Fitting a nanobody to the flagellar protein FliT

How does a binder grip a surface that is oily in one place and polar right beside it? This site on the flagellar protein FliT, from the Terrabacteria group, mixes hydrophobic and hydrogen-bonding side chains along its helices, next to a loop carrying acidic residues. A nanobody must cover the oily parts without crowding them, and offer new partners to the polar groups it takes out of water. Nothing here is measured: all structures and effects on binding are computed predictions.

The target sequence is: MSSDLDNLKMTYNRIYEVSLQIGQLIDRKLYSELVTFMNKKDQLLNEAGVLIEKLREKNEDVQSLTEICTKIQQQEQANIIALTSIRDEIKKELTKASKNTKLISAYSNTELKQGNILDYRQ

The starting nanobody is: QVQLQESGGGLVQAGGSLRLSCAASGNIRSFLLIGWYRQAPGKEREFVAAITSVGNTDYADSVKGRFTISRDNAKNTVYLQMNSLKPEDTAVYYCASLLSGYWGQGTQVTVSS

Folding the sequences together gives this model.
Amino acid sequence: MSSDLDNLKMTYNRIYEVSLQIGQLIDRKLYSELVTFMNKKDQLLNEAGVLIEKLREKNEDVQSLTEICTKIQQQEQANIIALTSIRDEIKKELTKASKNTKLISAYSNTELKQGNILDYRQ
Amino acid sequence: QVQLQESGGGLVQAGGSLRLSCAASGNIRSFLLIGWYRQAPGKEREFVAAITSVGNTDYADSVKGRFTISRDNAKNTVYLQMNSLKPEDTAVYYCASLLSGYWGQGTQVTVSS
Repeated sequence: MSSDLDNLKMTYNRIYEVSLQIGQLIDRKLYSELVTFMNKKDQLLNEAGVLIEKLREKNEDVQSLTEICTKIQQQEQANIIALTSIRDEIKKELTKASKNTKLISAYSNTELKQGNILDYRQ
Repeated sequence: QVQLQESGGGLVQAGGSLRLSCAASGNIRSFLLIGWYRQAPGKEREFVAAITSVGNTDYADSVKGRFTISRDNAKNTVYLQMNSLKPEDTAVYYCASLLSGYWGQGTQVTVSS
């Protein structure tokens, strides 16, 4: 077993832990902390990429990574679903507010200057 | 860039068989660890099977003995042979390159009783 495979396992375990923390922050609606944890995950993913290249050059057997990769994927999918649901709910509420504002504006002949939330989302 | 495309899904009666294909393009890195996952309506995506570039395989307990994952490196394709299908196998099946995080769009498998 190469030390590169052991190091990648360790890096993936750290990625999984960070992914769990991200999920908890989303669940608790603690969005101000998310950027720090997403940056930490990105750093770890970059470290993993270097190790993956070394393993690919050796054509190393990575069967032992199947379990941790599955855990990461499942947690990452859960995180994406949760964030998407929050984005869609915010968009729905802003569309409802925009319709009410348009009705008031039509009555007073006032035009809405502000865009919808999509202009503030990436 | 790796792209993954699943095919071979469809409607089949219980006890029947299907073979799913996952054709990969692009970077060979996508072939170190390829997996099949499935997601039934209202459920979380679950692991089905995986194969490494050296041919070692893993299976979820629920499919052992019924499903076989295999790999054709010349065609950049991974297969999932599904035998003795049950209604609980009904799901969208996804192919994924696990180390690179690339996923296919999925193929529907429906098993009628």

Residues are numbered sequentially along each chain, not by an antibody scheme. Each step mutates the running best, which at first is the starting nanobody.

Does the D58->N variant gain or lose affinity for the target? It is predicted to lose a great deal. In the binder's CDR2 loop, D58 lies against the target's Q63 and hydrogen-bonds to it. With asparagine, the nanobody has no reliably modelled placement. The side chains are nearly the same size, so the loss may reflect the missing charge or the exchange of a hydrogen-bond acceptor for a donor.

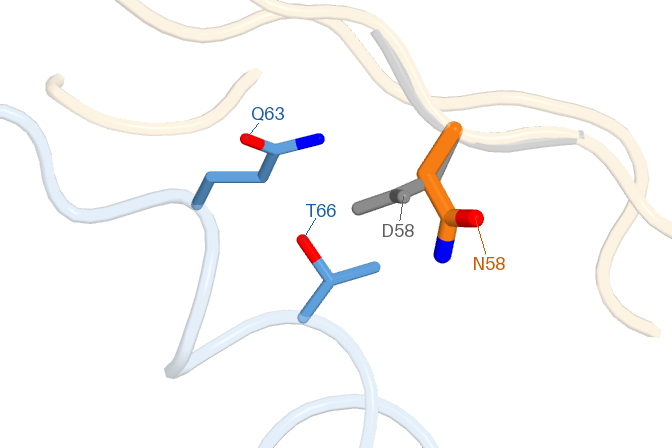
D58->N is laid onto the earlier design's pose, with the old side chain gray, the new one orange and target residues Q63 and T66 blue. The close-ups each come from a single predicted structure, whose polar contacts are dashed; only those that persist from model to model count as bonds in the text.

Does V54->R give better affinity than the running best has? Yes, predicted affinity is better, and the mutation is carried forward. Valine at this CDR2 position rests against N59 and D61 in the target's loop, and so does arginine. Since the partners are unchanged, a plausible explanation is general attraction between the new positive charge and the acidic loop.

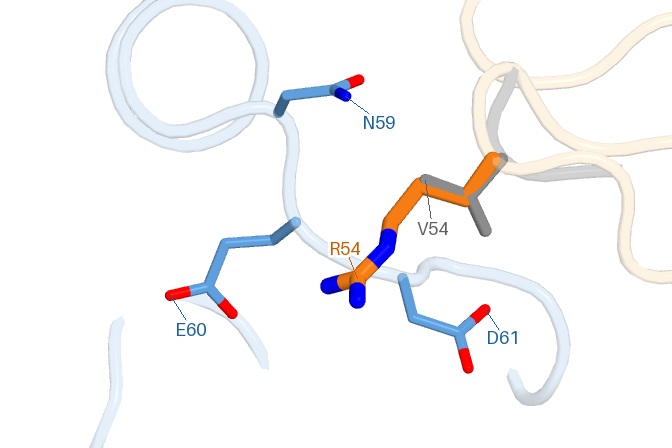
V54->R is shown beside target residues N59, E60 and D61.

Is the L99->Y variant a poorer binder than the running best? Yes, it is modelled as a far poorer one. L99, in CDR3, nestles among the target's Y12, I52 and L65, whereas the tyrosine variant finds no convincing bound position. This hydrophobic patch probably cannot accommodate a longer, rigid ring tipped with a hydroxyl.

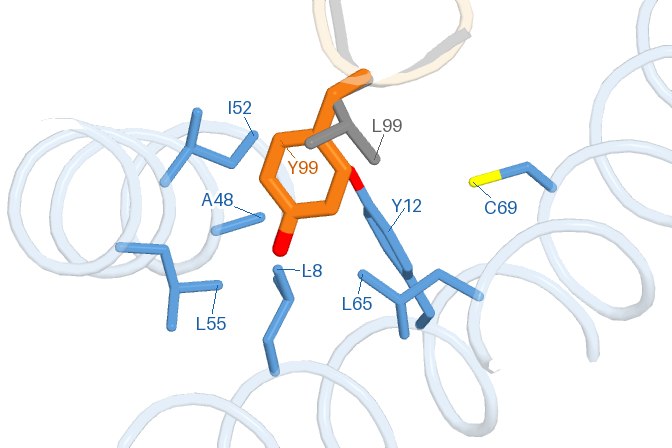
L99->Y is overlaid on the earlier pose, among target residues including Y12, I52 and L65.

Compared with the running best, does the L98->I variant gain or lose affinity? It loses heavily in the prediction. L98 of CDR3 touches the target's C69, and after the mutation the binding geometry becomes uncertain. Isoleucine is the same size but branches closer to the backbone, which may sit badly in the loop as it stands.

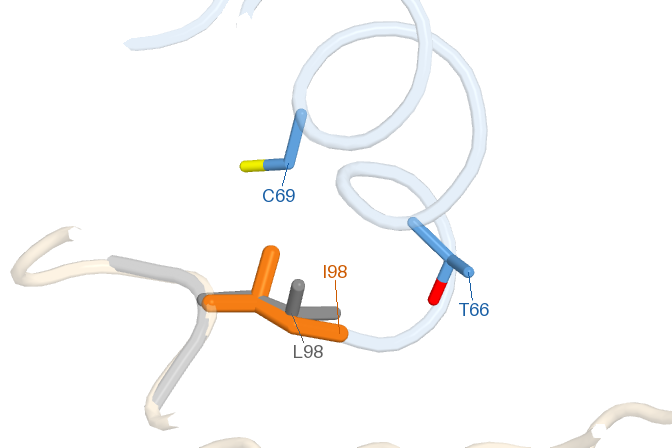
L98->I is laid onto the earlier pose near target residues T66 and C69.

What does T52->E do to affinity for the target? It sharply reduces computed affinity. T52, in CDR2, fits against the target's V62 and Q63, but no dependable complex emerges with glutamate. A longer, negatively charged side chain is likely unwelcome so near the target's acidic E60 and D61.

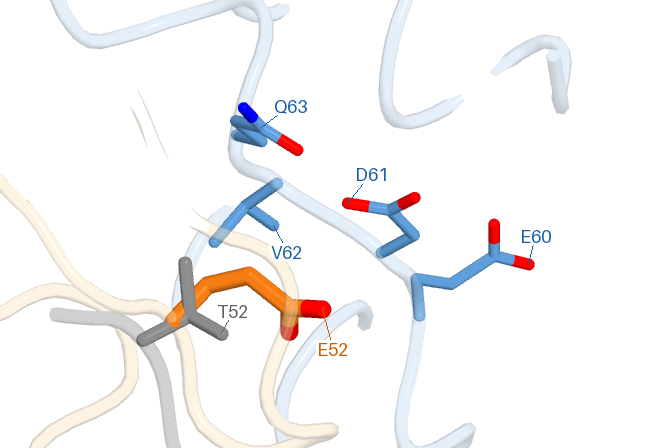
T52->E appears with target residues E60, D61, V62 and Q63.

Does R54->I reduce binding to the target? Yes, predicted binding falls a long way. Where the binder's arginine reaches the target's N59 and D61, isoleucine meets only D61. Losing that reach and the positive charge could both contribute, and R54 stays.

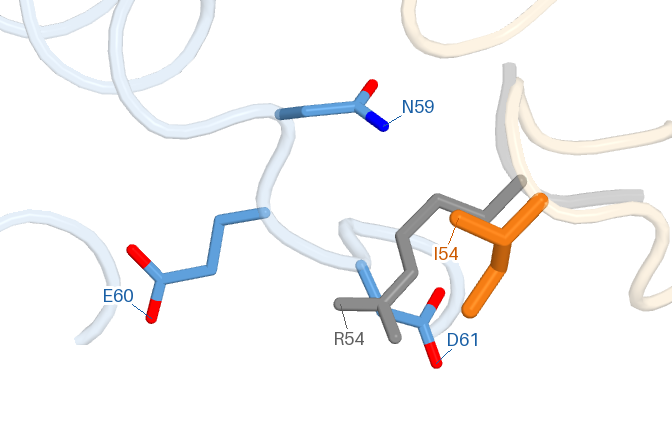
R54->I is drawn with target residues N59, E60 and D61.

Does the R29->Q + S53->Q + N56->H variant gain or lose affinity? It is predicted to lose affinity. Position 29 in CDR1 has no lasting contact with the target either way. In CDR2, glutamine at 53 keeps serine's hydrogen bond to the target's N59, while histidine at 56 keeps the bond to the target's D61 and adds packing against D61 and Q63. These contacts do not explain the loss, and no single mutation can be blamed.

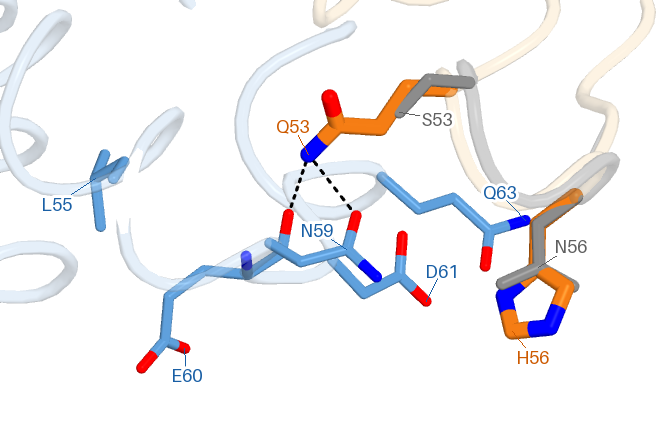
N56->H and S53->Q are shown near target residues N59, D61 and Q63, with the old binder laid onto the new pose.

Does S30->K give this binder better affinity than the running best has? Yes, modelled affinity improves, and K30 joins R54 in the running best. Serine at this CDR1 position only grazes the target's R56, whereas lysine hydrogen-bonds to it through its own backbone. Both side chains are positive, so the benefit more likely comes from how the loop sits than from charge pairing.

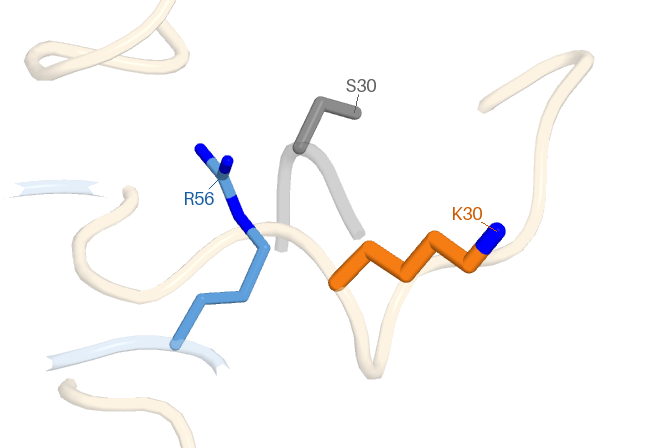
S30->K is shown beside the target's R56, with the old binder laid onto the new pose.

Is the L98->I + G101->F + Y102->R variant a poorer binder than the running best? No, it is predicted to be a better binder, and all three CDR3 mutations are kept. Isoleucine at 98 touches the target's C69, as leucine does. Glycine at 101 makes a backbone-to-backbone hydrogen bond with the target's N116; phenylalanine instead settles against the target's Y12, L45, C69 and I72. Tyrosine at 102 just brushes the target's G115 and D119, and arginine there has no steady partner. Elsewhere, the binder's L33 shifts from the target's L65 to T66, and the backbone of the binder's L99 gains a hydrogen bond to the target's Y12.

Burying the new ring in a hydrophobic patch is an attractive explanation, but G101->F is not tested alone, so the credit belongs to the combination. Notice that L98->I, so damaging by itself, is tolerated with these new neighbours.

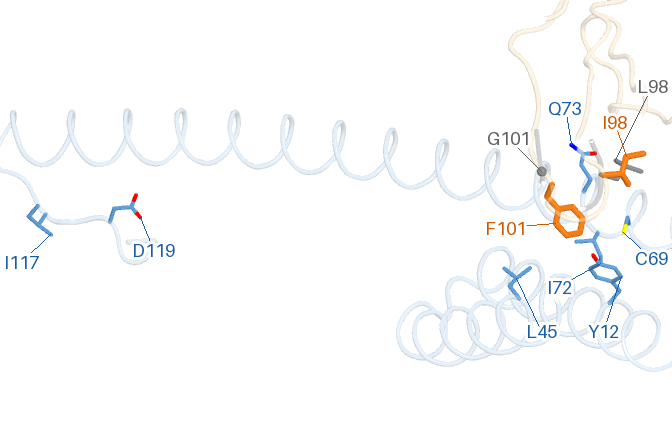
G101->F and L98->I appear among target residues including Y12, L45, C69 and I72.

Does the R54->G variant gain or lose affinity compared with the running best? It loses predicted affinity. Without a side chain, position 54 no longer holds the target's N59 and D61, and the binder's S53 also loses its hydrogen bond to N59. Glycine's flexibility may loosen this part of CDR2.

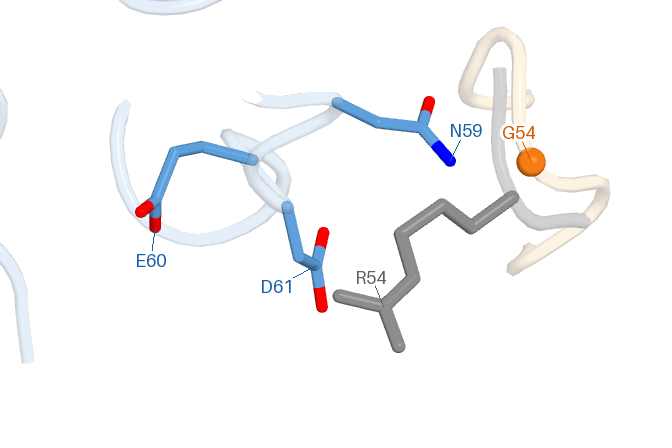
R54->G is shown with target residues N59, E60 and D61.

And what does R54->K do to affinity? It leaves computed affinity about the same, and the running best retains arginine. Lysine still lies against the target's N59, though no longer against D61. That suggests a long, positive side chain matters more here than the exact packing.

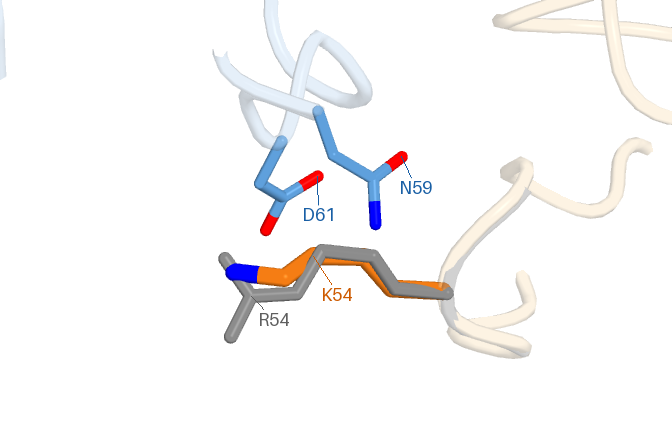
R54->K is drawn beside target residues N59 and D61, with the old binder laid onto the new pose.

Does N56->V reduce binding to the target? Yes, it is expected to reduce it. The binder's N56 hydrogen-bonds to the target's D61, while valine leans on the target's Q63 instead. The binder's R54 gains a hydrogen bond to the backbone of the target's N59, but the backbone of the binder's T57 loses its bond to Q63. The new contacts apparently do not repay the lost ones.

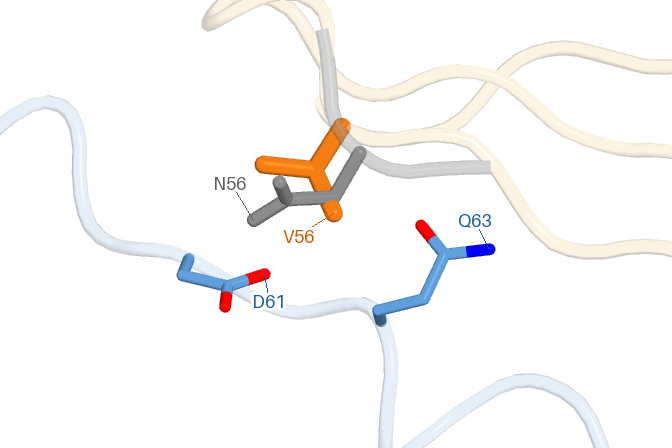
N56->V appears with target residues D61 and Q63.

Does the L33->E variant gain or lose affinity for the target? The prediction is a large loss. L33, in CDR1, rests on the target's T66, and the glutamate variant cannot be placed with confidence. With the target's V62 and L65 nearby, the likely cost is taking a charged group out of water into oily surroundings.

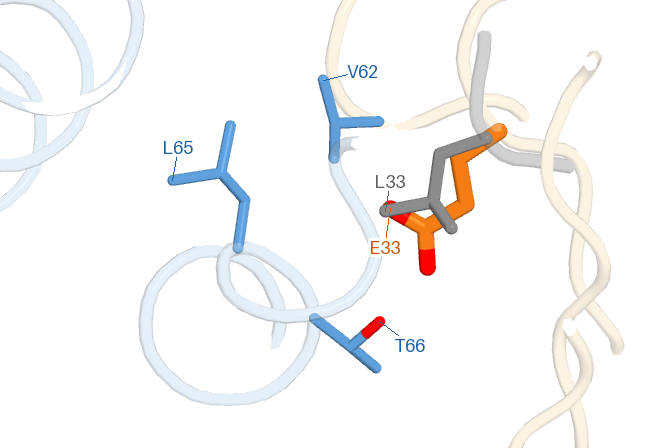
L33->E is overlaid on the earlier pose near target residues V62, L65 and T66.

Does I98->W give better affinity than the running best has? No, modelled affinity is far poorer. The binder's I98 sits against the target's C69, while tryptophan leaves the complex without a trustworthy arrangement. Its double ring is probably too large for the space.

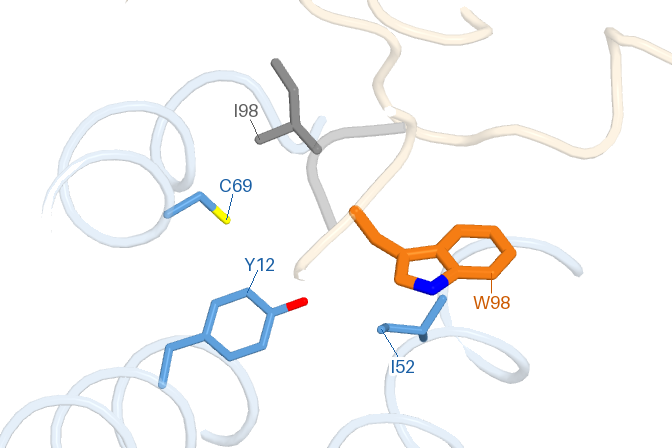
I98->W is shown with target residues Y12, I52 and C69.

Is the T52->V variant a poorer binder than the running best? Yes, it is predicted to be poorer. Both side chains touch the target's Q63. Elsewhere, the binder's R54 slips off the target's D61, and its framework residue Y37 picks up the target's Q73. Valine is roughly threonine with a methyl in place of the hydroxyl, so that hydroxyl may help position CDR2, although it shows no direct bond to the target.

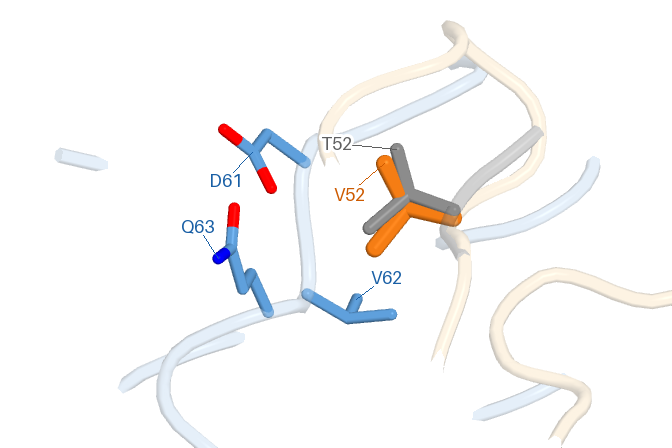
T52->V is drawn near target residues D61, V62 and Q63, with the old binder laid onto the new pose.

Compared with the running best, does the L32->A + L33->F + I98->L variant gain or lose affinity? It loses a great deal of computed affinity. Beforehand, the binder's L32 covers the target's L55, R56 and V62, its L33 meets the target's T66, and its I98 meets the target's C69. Afterwards, no clear binding mode remains. Alanine may leave a gap and phenylalanine may crowd its neighbours, but the three effects cannot be separated.

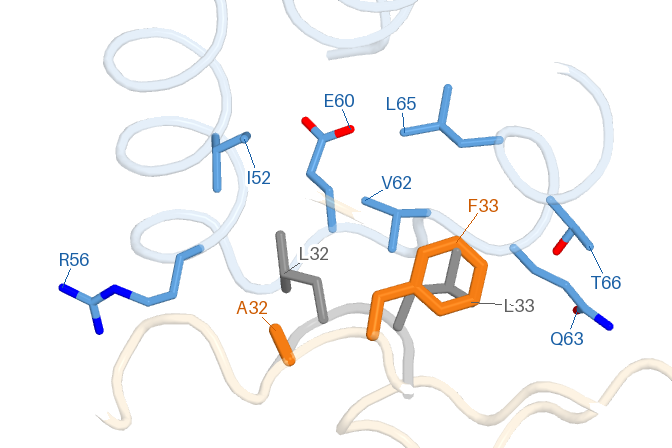
L33->F and L32->A appear among target residues including R56, V62, L65 and T66.

What does I98->Y do to affinity for the target? It greatly reduces predicted affinity. Isoleucine's contact with the target's C69 gives way to a complex too uncertain to interpret. As with tryptophan, a bulky aromatic side chain seems not to fit at this CDR3 position.

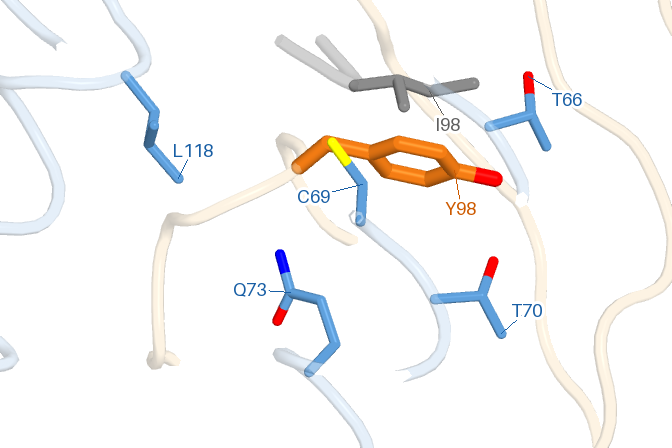
I98->Y is shown among target residues including T66, C69, T70 and Q73.

The best design overall carries S30->K + V54->R + L98->I + G101->F + Y102->R. It is predicted to bind far better than the starting nanobody, and its interface is modelled with confidence.

Its sequence is: QVQLQESGGGLVQAGGSLRLSCAASGNIRKFLLIGWYRQAPGKEREFVAAITSRGNTDYADSVKGRFTISRDNAKNTVYLQMNSLKPEDTAVYYCASILSFRWGQGTQVTVSS

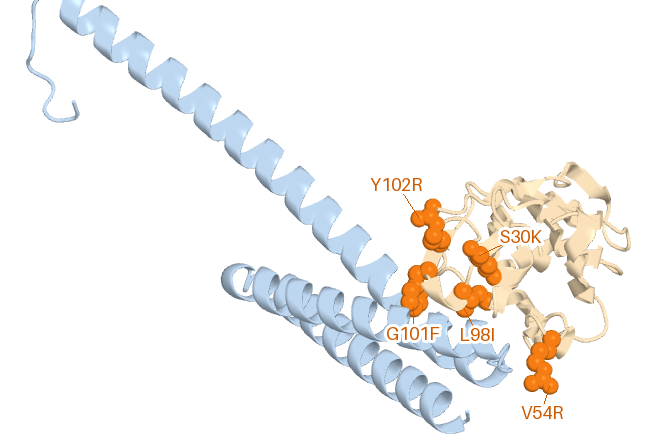
The whole final complex is shown with the target pale blue, the binder pale orange and the side chains that differ from the start as orange spheres.

So what does this target want from a binder? Against its helices, the predictions favor hydrophobic side chains of well-matched size. In CDR3, that means leucine at 99, phenylalanine at 101 and an aliphatic residue at 98, with isoleucine favored only alongside F101 and R102. In CDR1, L32 and L33 extend the packing, and lysine at 30 is preferred to serine. The framework, untested by mutation, also contributes: Y37 hydrogen-bonds to the target's T70, Q39 to its Q77, and E44 and the R45 backbone to its Q74, while F47 and W103 rest on its T66 and Q73.

Around the target's acidic loop, the predictions favor a polar CDR2, with arginine or lysine at 54, threonine at 52, and the hydrogen bonds of S53, N56 and the T57 backbone intact. They also prefer aspartate to asparagine at 58, although D58 is not among the final design's contacts. They argue against large aromatics at binder positions 98 and 99, glutamate at 33 or 52, valine at 52 or 56, and giving up the long, positive side chain at 54.